The target was the ISAs1 family transposase from Escherichia coli.

Target sequence: MELKKLMEHISIIPDYRQPWKVEHKLSDILLLTICAVISGAEGWEDIENFGETHLDFLKQYGDFENGIPVHDTIARVVSCISPAKFHECFINWMRDCHS

Starting minibinder: NSSRREEFEEAMEEYIEALENYIEAKARHHDDDEEVMEALFNLVKASIRLGMAMKVMLLEDDEDDDDEEFEEPAEAFERMIEFLKSQ

In silico complex, binder last:
Amino acid sequence: MELKKLMEHISIIPDYRQPWKVEHKLSDILLLTICAVISGAEGWEDIENFGETHLDFLKQYGDFENGIPVHDTIARVVSCISPAKFHECFINWMRDCHS
Amino acid sequence: NSSRREEFEEAMEEYIEALENYIEAKARHHDDDEEVMEALFNLVKASIRLGMAMKVMLLEDDEDDDDEEFEEPAEAFERMIEFLKSQ
Repeated sequence: MELKKLMEHISIIPDYRQPWKVEHKLSDILLLTICAVISGAEGWEDIENFGETHLDFLKQYGDFENGIPVHDTIARVVSCISPAKFHECFINWMRDCHS
Repeated sequence: NSSRREEFEEAMEEYIEALENYIEAKARHHDDDEEVMEALFNLVKASIRLGMAMKVMLLEDDEDDDDEEFEEPAEAFERMIEFLKSQ
């Protein structure tokens, strides 16, 4: 699994929020979302539940010392990302893993 | 190979449909509406599944299958990205 490379690709996406108000970075929220969906999440609540169940795994790659964000936060943060930018970063990660 | 390529092309079509649904939902509602959030989740899911379909096709093509392929998976992705950027 090339999750370190994933973090490099998704860290390029700008975070619209003010850094001093953020308990979870955009890249950490995207890591959680991508891992949960790959694992079969069927909704935003499933992403939160995946995070609670797999916290130790997620801590290997992201900063989750404050726990897992609630699902409404996950959805709102993701909603502020350009869908085209999210997809471009994910595709670039897939190409990076194949070379 | 053609079966995996067909699955990849189907995932591309599903992604485009999910994107259109999300754009339509945002046009009708505020960003935090339940319909918009559901469409957003479906779009994220379609994007991830499309990327995984490309990865599976590329990884499993490294064996002894040297039959003539219609199109390289990386080229198909590049055309899709160019299409999305033109929207």

Every structure and effect described here rests on a computed prediction of the interface, not on a measurement.

The first step, p.Phe41Pro/p.Leu43Ile/p.Ser47Thr/p.Leu50Gln, made a far poorer predicted binder than the starting design and was dropped. All four positions lay in the binder's second helix. Phe41 had nestled among the target's Val37, Glu42, Gly43, Trp44 and Ile47, while the other three had covered target Pro83, Phe86 and His87. The variant could not be placed reliably. Proline removes the aromatic ring and tends to disrupt helices, making it a plausible but unproven cause.

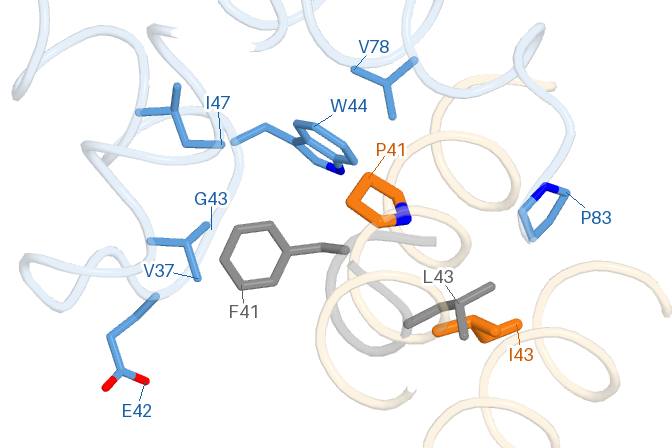
The p.Phe41Pro/p.Leu43Ile edits laid onto the earlier pose, with old side chains gray, new ones orange and target residues, including Val37, Trp44 and Pro83, blue. These views use one predicted model apiece and draw its polar contacts as dashes; only those that persist from model to model count as bonds in the text.

With p.Leu40Ala/p.Val44Asn, also in the second helix, predicted affinity decreased, so the starting design stayed. Binder Leu40 had reached target Trp44, Val78 and Ser79, but alanine reached only Ser79. Asparagine still met target Phe86, now offering a polar amide to a nonpolar ring. The binder shifted and found new contacts elsewhere, which apparently did not make up for the poorer hydrophobic fit.

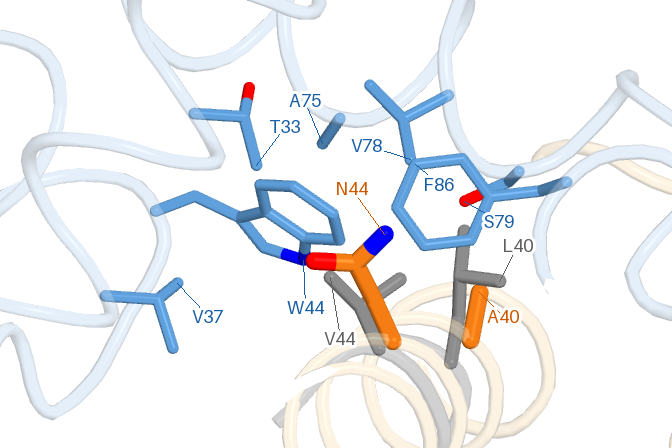
The p.Leu40Ala/p.Val44Asn edits beside target Trp44, Val78, Ser79 and Phe86.

Next, p.Ser47Asp/p.Ile81Leu was favored by the calculation and became the best design so far. In the second helix, aspartate kept serine's contacts with target Phe86 and His87, including a hydrogen bond to the histidine, and added another to that residue's backbone. In the third helix, Leu81 grazed target Ala84, where isoleucine had made no lasting contact. Binder Leu50 lost touch with His87. The extra hydrogen bond may have helped, although neither edit was tested alone.

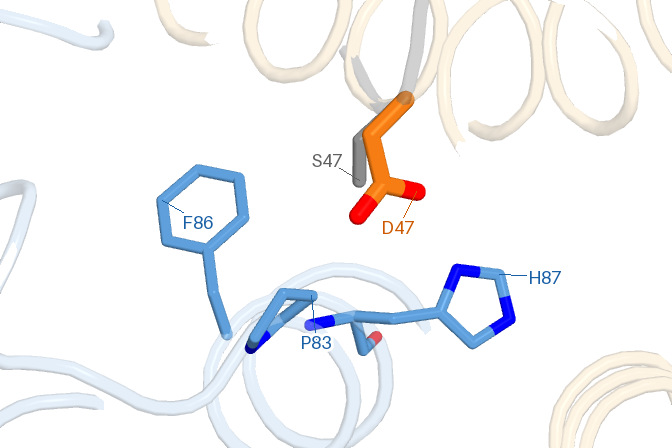
The p.Ser47Asp edit with target Pro83, Phe86 and His87.

The p.Val44Ala/p.Leu59Asn variant was predicted to bind much more weakly than this new design and was set aside. Alanine hardly reached target Phe86, against which valine had rested, and the pose moved. Near the end of the second helix, Asn59 replaced leucine's packing against target His98 with a hydrogen bond. These modest local changes did not clearly explain so large a drop.

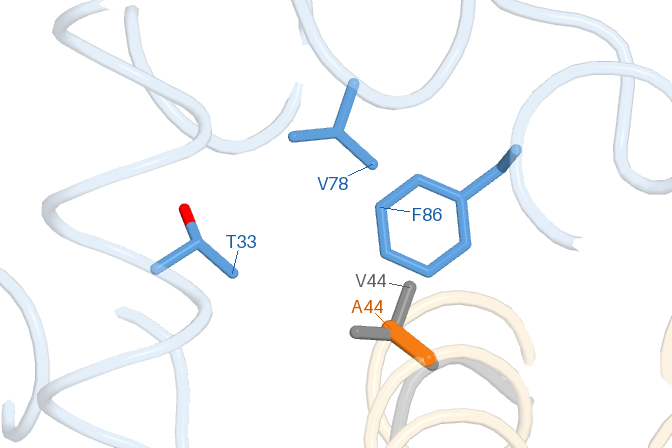
The p.Val44Ala edit near target Thr33, Val78 and Phe86.

Predicted affinity was about unchanged by p.Leu58Tyr/p.Glu72Met, and the pair was not adopted. Tyrosine, late in the second helix, lay against target His98 just as leucine had. Binder position 72 sat in a loop and made no persistent contact with either side chain, so neither edit found a new partner.

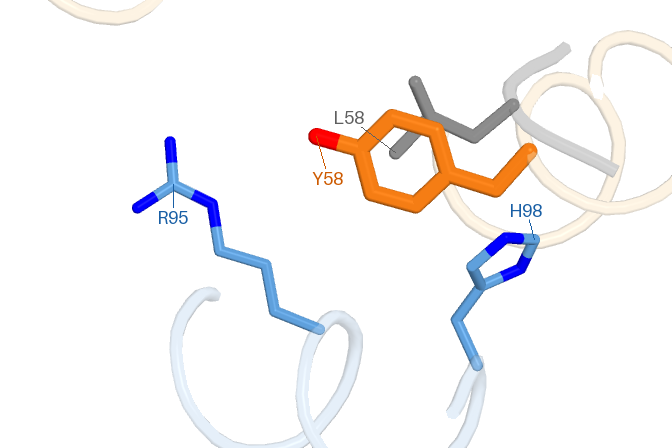
The p.Leu58Tyr edit alongside target Arg95 and His98.

The step p.Tyr15Trp/p.Phe41Leu/p.Leu58Gln was strongly disfavored by the calculation and discarded. Tyr15, in the binder's first helix, had only brushed target Pro83 and His87, and Leu58 had leaned on target His98. Binder Phe41 had the most to lose, and leucine, although hydrophobic, may not fill the site by target Trp44 as a flat ring does. With three edits and no trustworthy pose, that remained an inference.

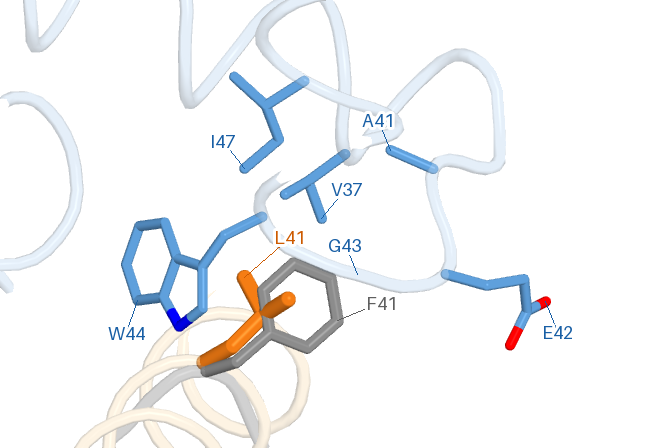
The p.Phe41Leu edit among target Val37, Glu42, Trp44 and Ile47.

The edits p.Met54Phe/p.Asp62Val were predicted to be tolerated, with no clear gain, and were not carried forward. In the second helix, position 54 traded target Ile91 for Arg95, while the loop valine gave up aspartate's hydrogen bond to target His98. Elsewhere, binder Asp32 formed a salt bridge with target Arg76, and binder Leu84 met target His87. The gains and losses seemed to cancel.

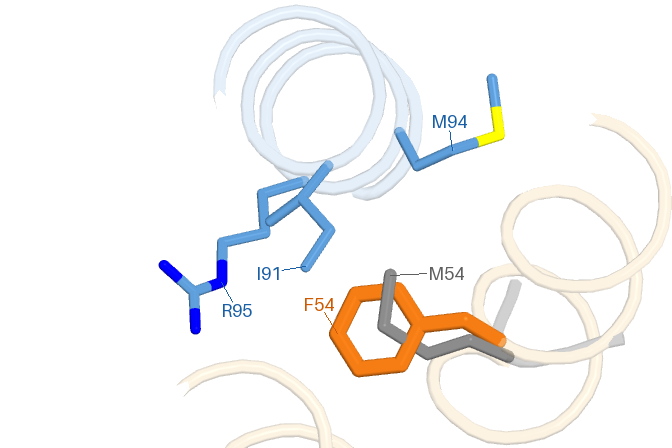
The p.Met54Phe edit with target Ile91, Met94 and Arg95.

Introducing p.Glu34Lys/p.Ile48Thr into the second helix gave a poorer predicted binder, which was not kept. Binder position 34 had no stable partner before or after. Ile48, however, had sat in a hydrophobic patch formed by target Ile34, Val37, Ile38 and Phe90, and threonine no longer reached Ile34. A smaller, more polar side chain probably suited this patch less well, though the charge reversal at 34 could also have mattered.

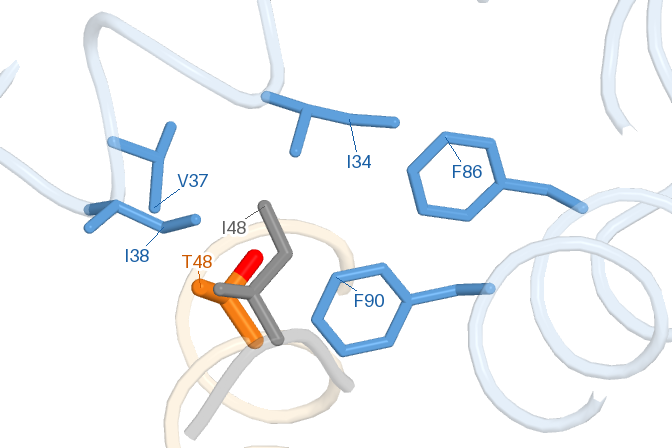
The p.Ile48Thr edit facing target Ile34, Val37, Ile38 and Phe90.

After p.Asp32Phe/p.Leu59Asn/p.Ala74Phe/p.Met80Thr, predicted affinity increased, and all four edits entered the best design so far. Phe32 brought a binder loop against target Arg76. In the third helix, Phe74 settled on target Ile91, whereas alanine had merely skimmed target Arg95. Binder Tyr15 also came to rest on target His87. Asn59 gave up the contact with target His98, and position 80 stayed unengaged, so the two new rings were the likeliest contributors. Since p.Leu59Asn had also appeared in the fourth step, it was evidently acceptable in some combinations.

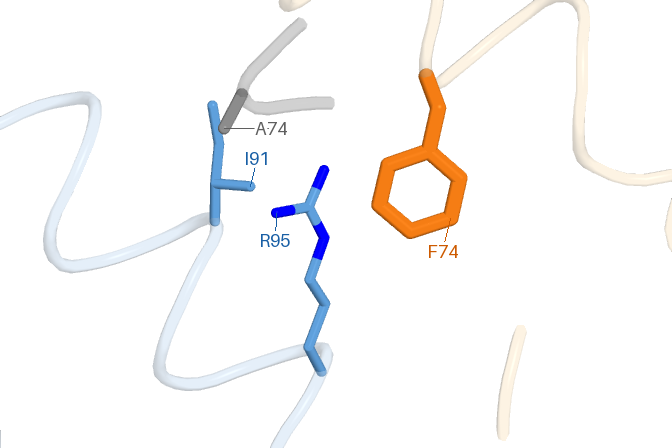
The p.Ala74Phe edit near target Ile91 and Arg95, with the old binder laid onto the new pose.

The combination p.Tyr22Trp/p.Phe41Met/p.Asp47Leu was predicted to be severely damaging and was rejected. Tryptophan extended the first helix's reach from target Pro83 to Ser79 and Ile81. But methionine lost the ring's contacts with target Val37 and Ile47, and leucine exchanged the hydrogen bond to target His87 for packing against Phe90. As the pose shifted, binder Val44 and Ile48 came away from target Phe86 and Phe90, respectively. The new contacts seemed a poor substitute for the central ones they displaced.

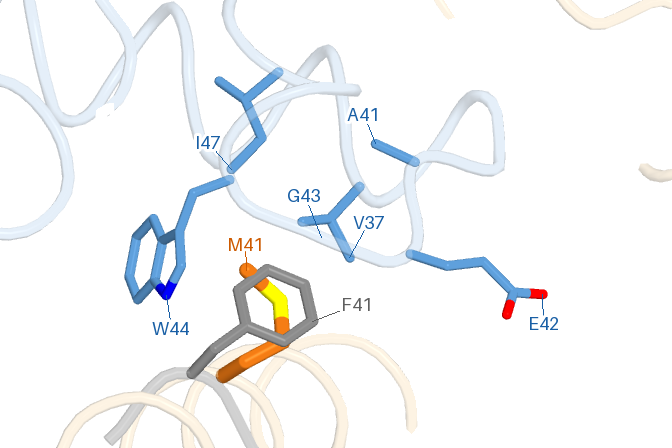
The p.Phe41Met edit beside target Val37, Glu42, Trp44 and Ile47.

With p.Tyr15Ile/p.Phe41Thr/p.Leu84Met, predicted affinity decreased sharply, leaving the best design so far in place. Binder Tyr15 had contacted target His87, and Leu84, in the third helix, had covered target Pro83 and Ala84. No dependable pose emerged to show what replaced these contacts. Small, polar threonine was unlikely to stand in for the ring at 41. Four different replacements of Phe41 had now fared very badly, though always alongside other edits.

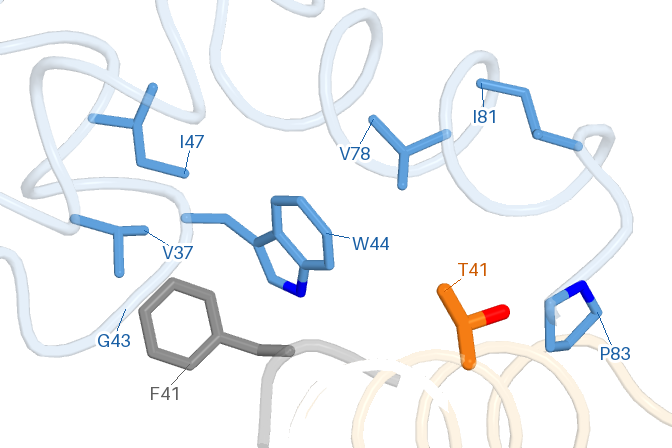
The p.Phe41Thr edit laid onto the earlier pose, near target Val37, Gly43, Trp44 and Ile47.

The step p.Ile48Phe/p.Leu58Phe/p.Leu84Ile produced a much poorer predicted binder and was abandoned. Phe48 gained target Met94 but lost Ile34 and Phe86, suggesting that a bulky ring fitted this patch less well than branched isoleucine. Phe58 stayed on target His98 and added a backbone hydrogen bond, while Ile84 lost its hold on the target. A salt bridge between binder Glu78 and target Arg95 also disappeared, so the cost may have been spread across two helices.

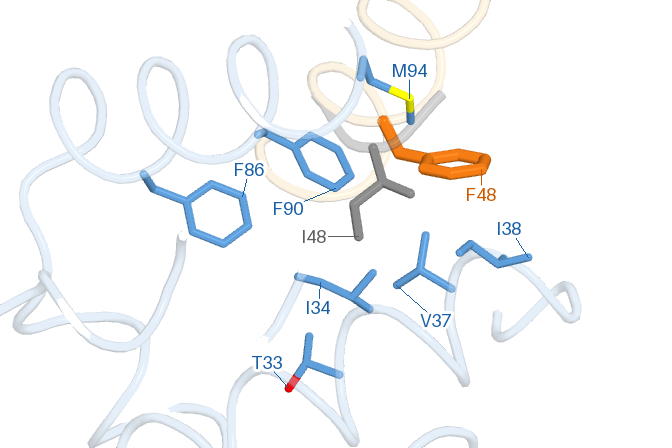
The p.Ile48Phe edit among target Ile34, Val37, Phe86, Phe90 and Met94.

The p.Leu19Ile/p.Phe77Met variant was predicted to bind more tightly and became the best design so far. Position 19, in the first helix, had no consistent target contact either way. In the third helix, methionine preserved the packing against target His87 and Ile91 and added a backbone hydrogen bond with His87. Binder Tyr15 also gained a hydrogen bond to that histidine, Met52 reached target Trp93, and Ile48 swapped target Ile38 for Thr33. A flexible side chain at 77 may have let the helices settle more comfortably.

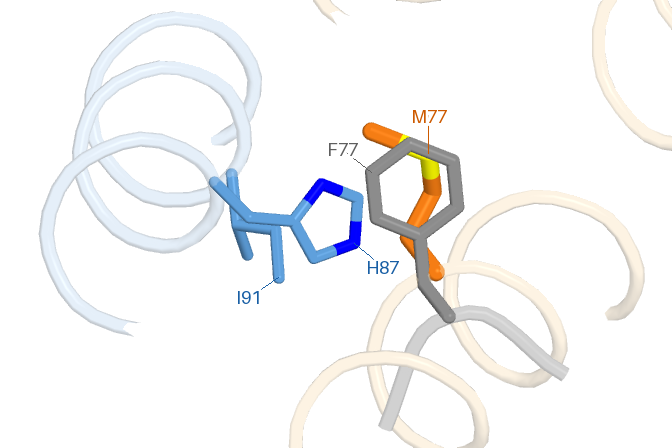
The p.Phe77Met edit next to target His87 and Ile91.

Then p.Asp31Lys/p.Met37Leu/p.Gly51Val was predicted to be advantageous, and all three edits were carried forward. Loop position 31 remained out of steady contact. Early in the second helix, Leu37 retained a backbone hydrogen bond with target Trp44 and contact with Ala75, but not Ser79. Further along, Val51 pressed against target Phe90, Trp93 and Met94, which glycine had scarcely touched. Filling that hydrophobic space was the most plausible benefit, even as binder Asp47 lost its bond to the target His87 backbone and Ile48 left target Thr33.

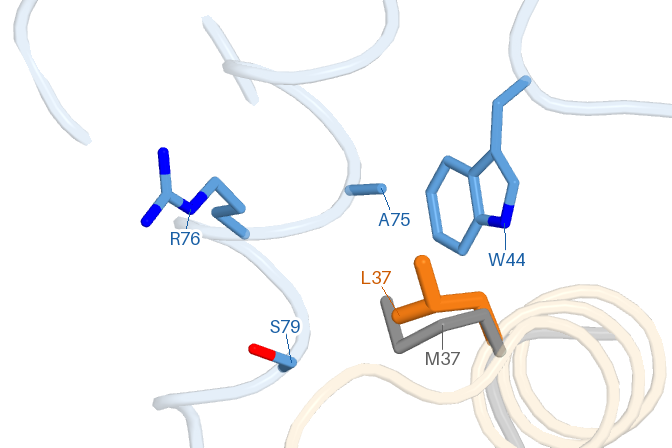
The p.Met37Leu edit with target Trp44, Ala75, Arg76 and Ser79.

The pair p.Val44Ala/p.Ile48Thr was heavily disfavored by the calculation and was not retained. These side chains, a turn apart on the second helix, had together covered target Ile34, Val37, Phe86 and Phe90. The variant's placement was too uncertain to interpret, but shrinking both while adding a hydroxyl probably removed too much of the central hydrophobic surface.

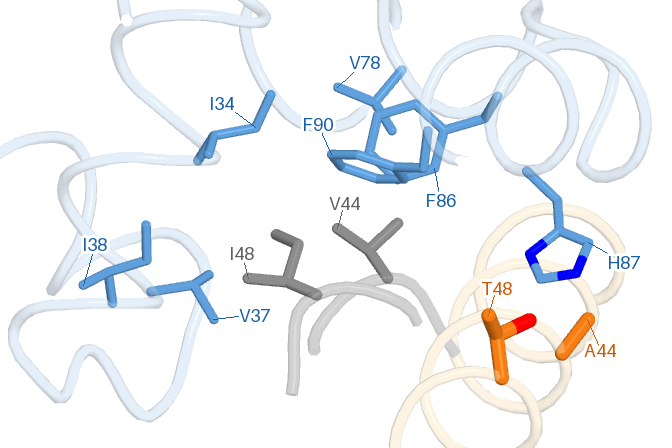
The p.Val44Ala/p.Ile48Thr edits laid onto the earlier pose, with target Ile34, Val37, Phe86 and Phe90.

With p.Val44Ala/p.Leu84Ile, predicted affinity stayed about level, and the edits were not adopted. Alanine again made only glancing contact with target Phe86, and binder Leu37 lost target Ala75. This time Ile84 matched leucine's contacts with target Pro83, Ala84 and His87. Alanine at 44 was therefore acceptable here despite its presence in two much poorer variants, suggesting that its cost depended on the rest of the design.

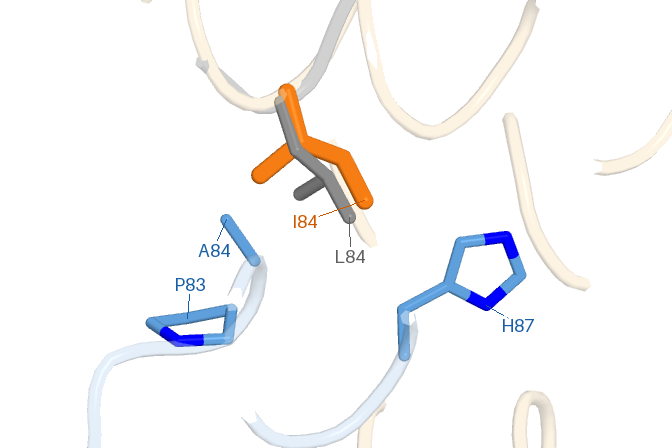
The p.Leu84Ile edit against target Pro83, Ala84 and His87.

The best design overall came from the fourteenth step and carried p.Leu19Ile/p.Asp31Lys/p.Asp32Phe/p.Met37Leu/p.Ser47Asp/p.Gly51Val/p.Leu59Asn/p.Ala74Phe/p.Phe77Met/p.Met80Thr/p.Ile81Leu. It was a far better predicted binder than the starting design, with a confidently modelled interface.

Final sequence: NSSRREEFEEAMEEYIEAIENYIEAKARHHKFDEEVLEALFNLVKADIRLVMAMKVMLNEDDEDDDDEEFEEPFEAMERTLEFLKSQ

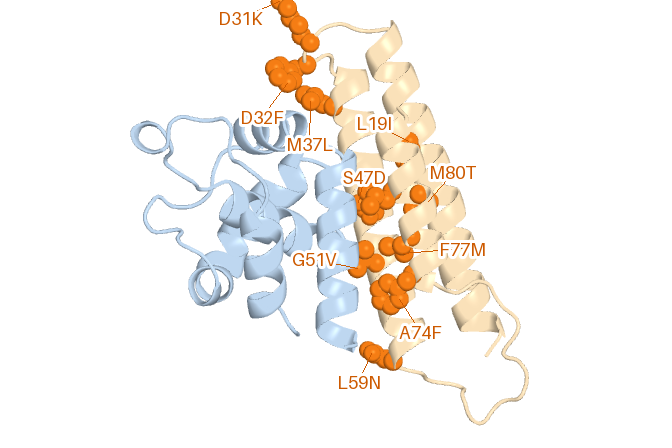
The whole final complex, with the target pale blue, the binder pale orange and side chains that differ from the start as orange spheres.

Against this target, the predictions favored a hydrophobic stripe along the binder's second helix, with each side chain sized to its site. That meant leucine at 40 and an aromatic ring at 41 around target Trp44, valine at 44 on target Phe86, isoleucine at 48 between target Ile34 and Phe90, and valine at 51 against target Phe90, Trp93 and Met94. Phenylalanines at binder positions 32 and 74, with Met77, Leu81 and Leu84, widened that surface.

The favored design also supplied polar partners. Binder Tyr15, Asp47 and Thr80 formed hydrogen bonds with target His87, while salt bridges joined binder Lys45 and Arg49 to target Glu42, Lys55 to target Glu2, and Glu78 to target Arg95.

Because edits always came in groups, these preferences were inferred rather than isolated. Within that limit, the predictions argued against replacing binder Phe41, putting a polar or bulky aromatic residue at 48, or weakening neighboring hydrophobic positions together. They favored keeping that core intact and adding packing where the binder had hardly reached the target.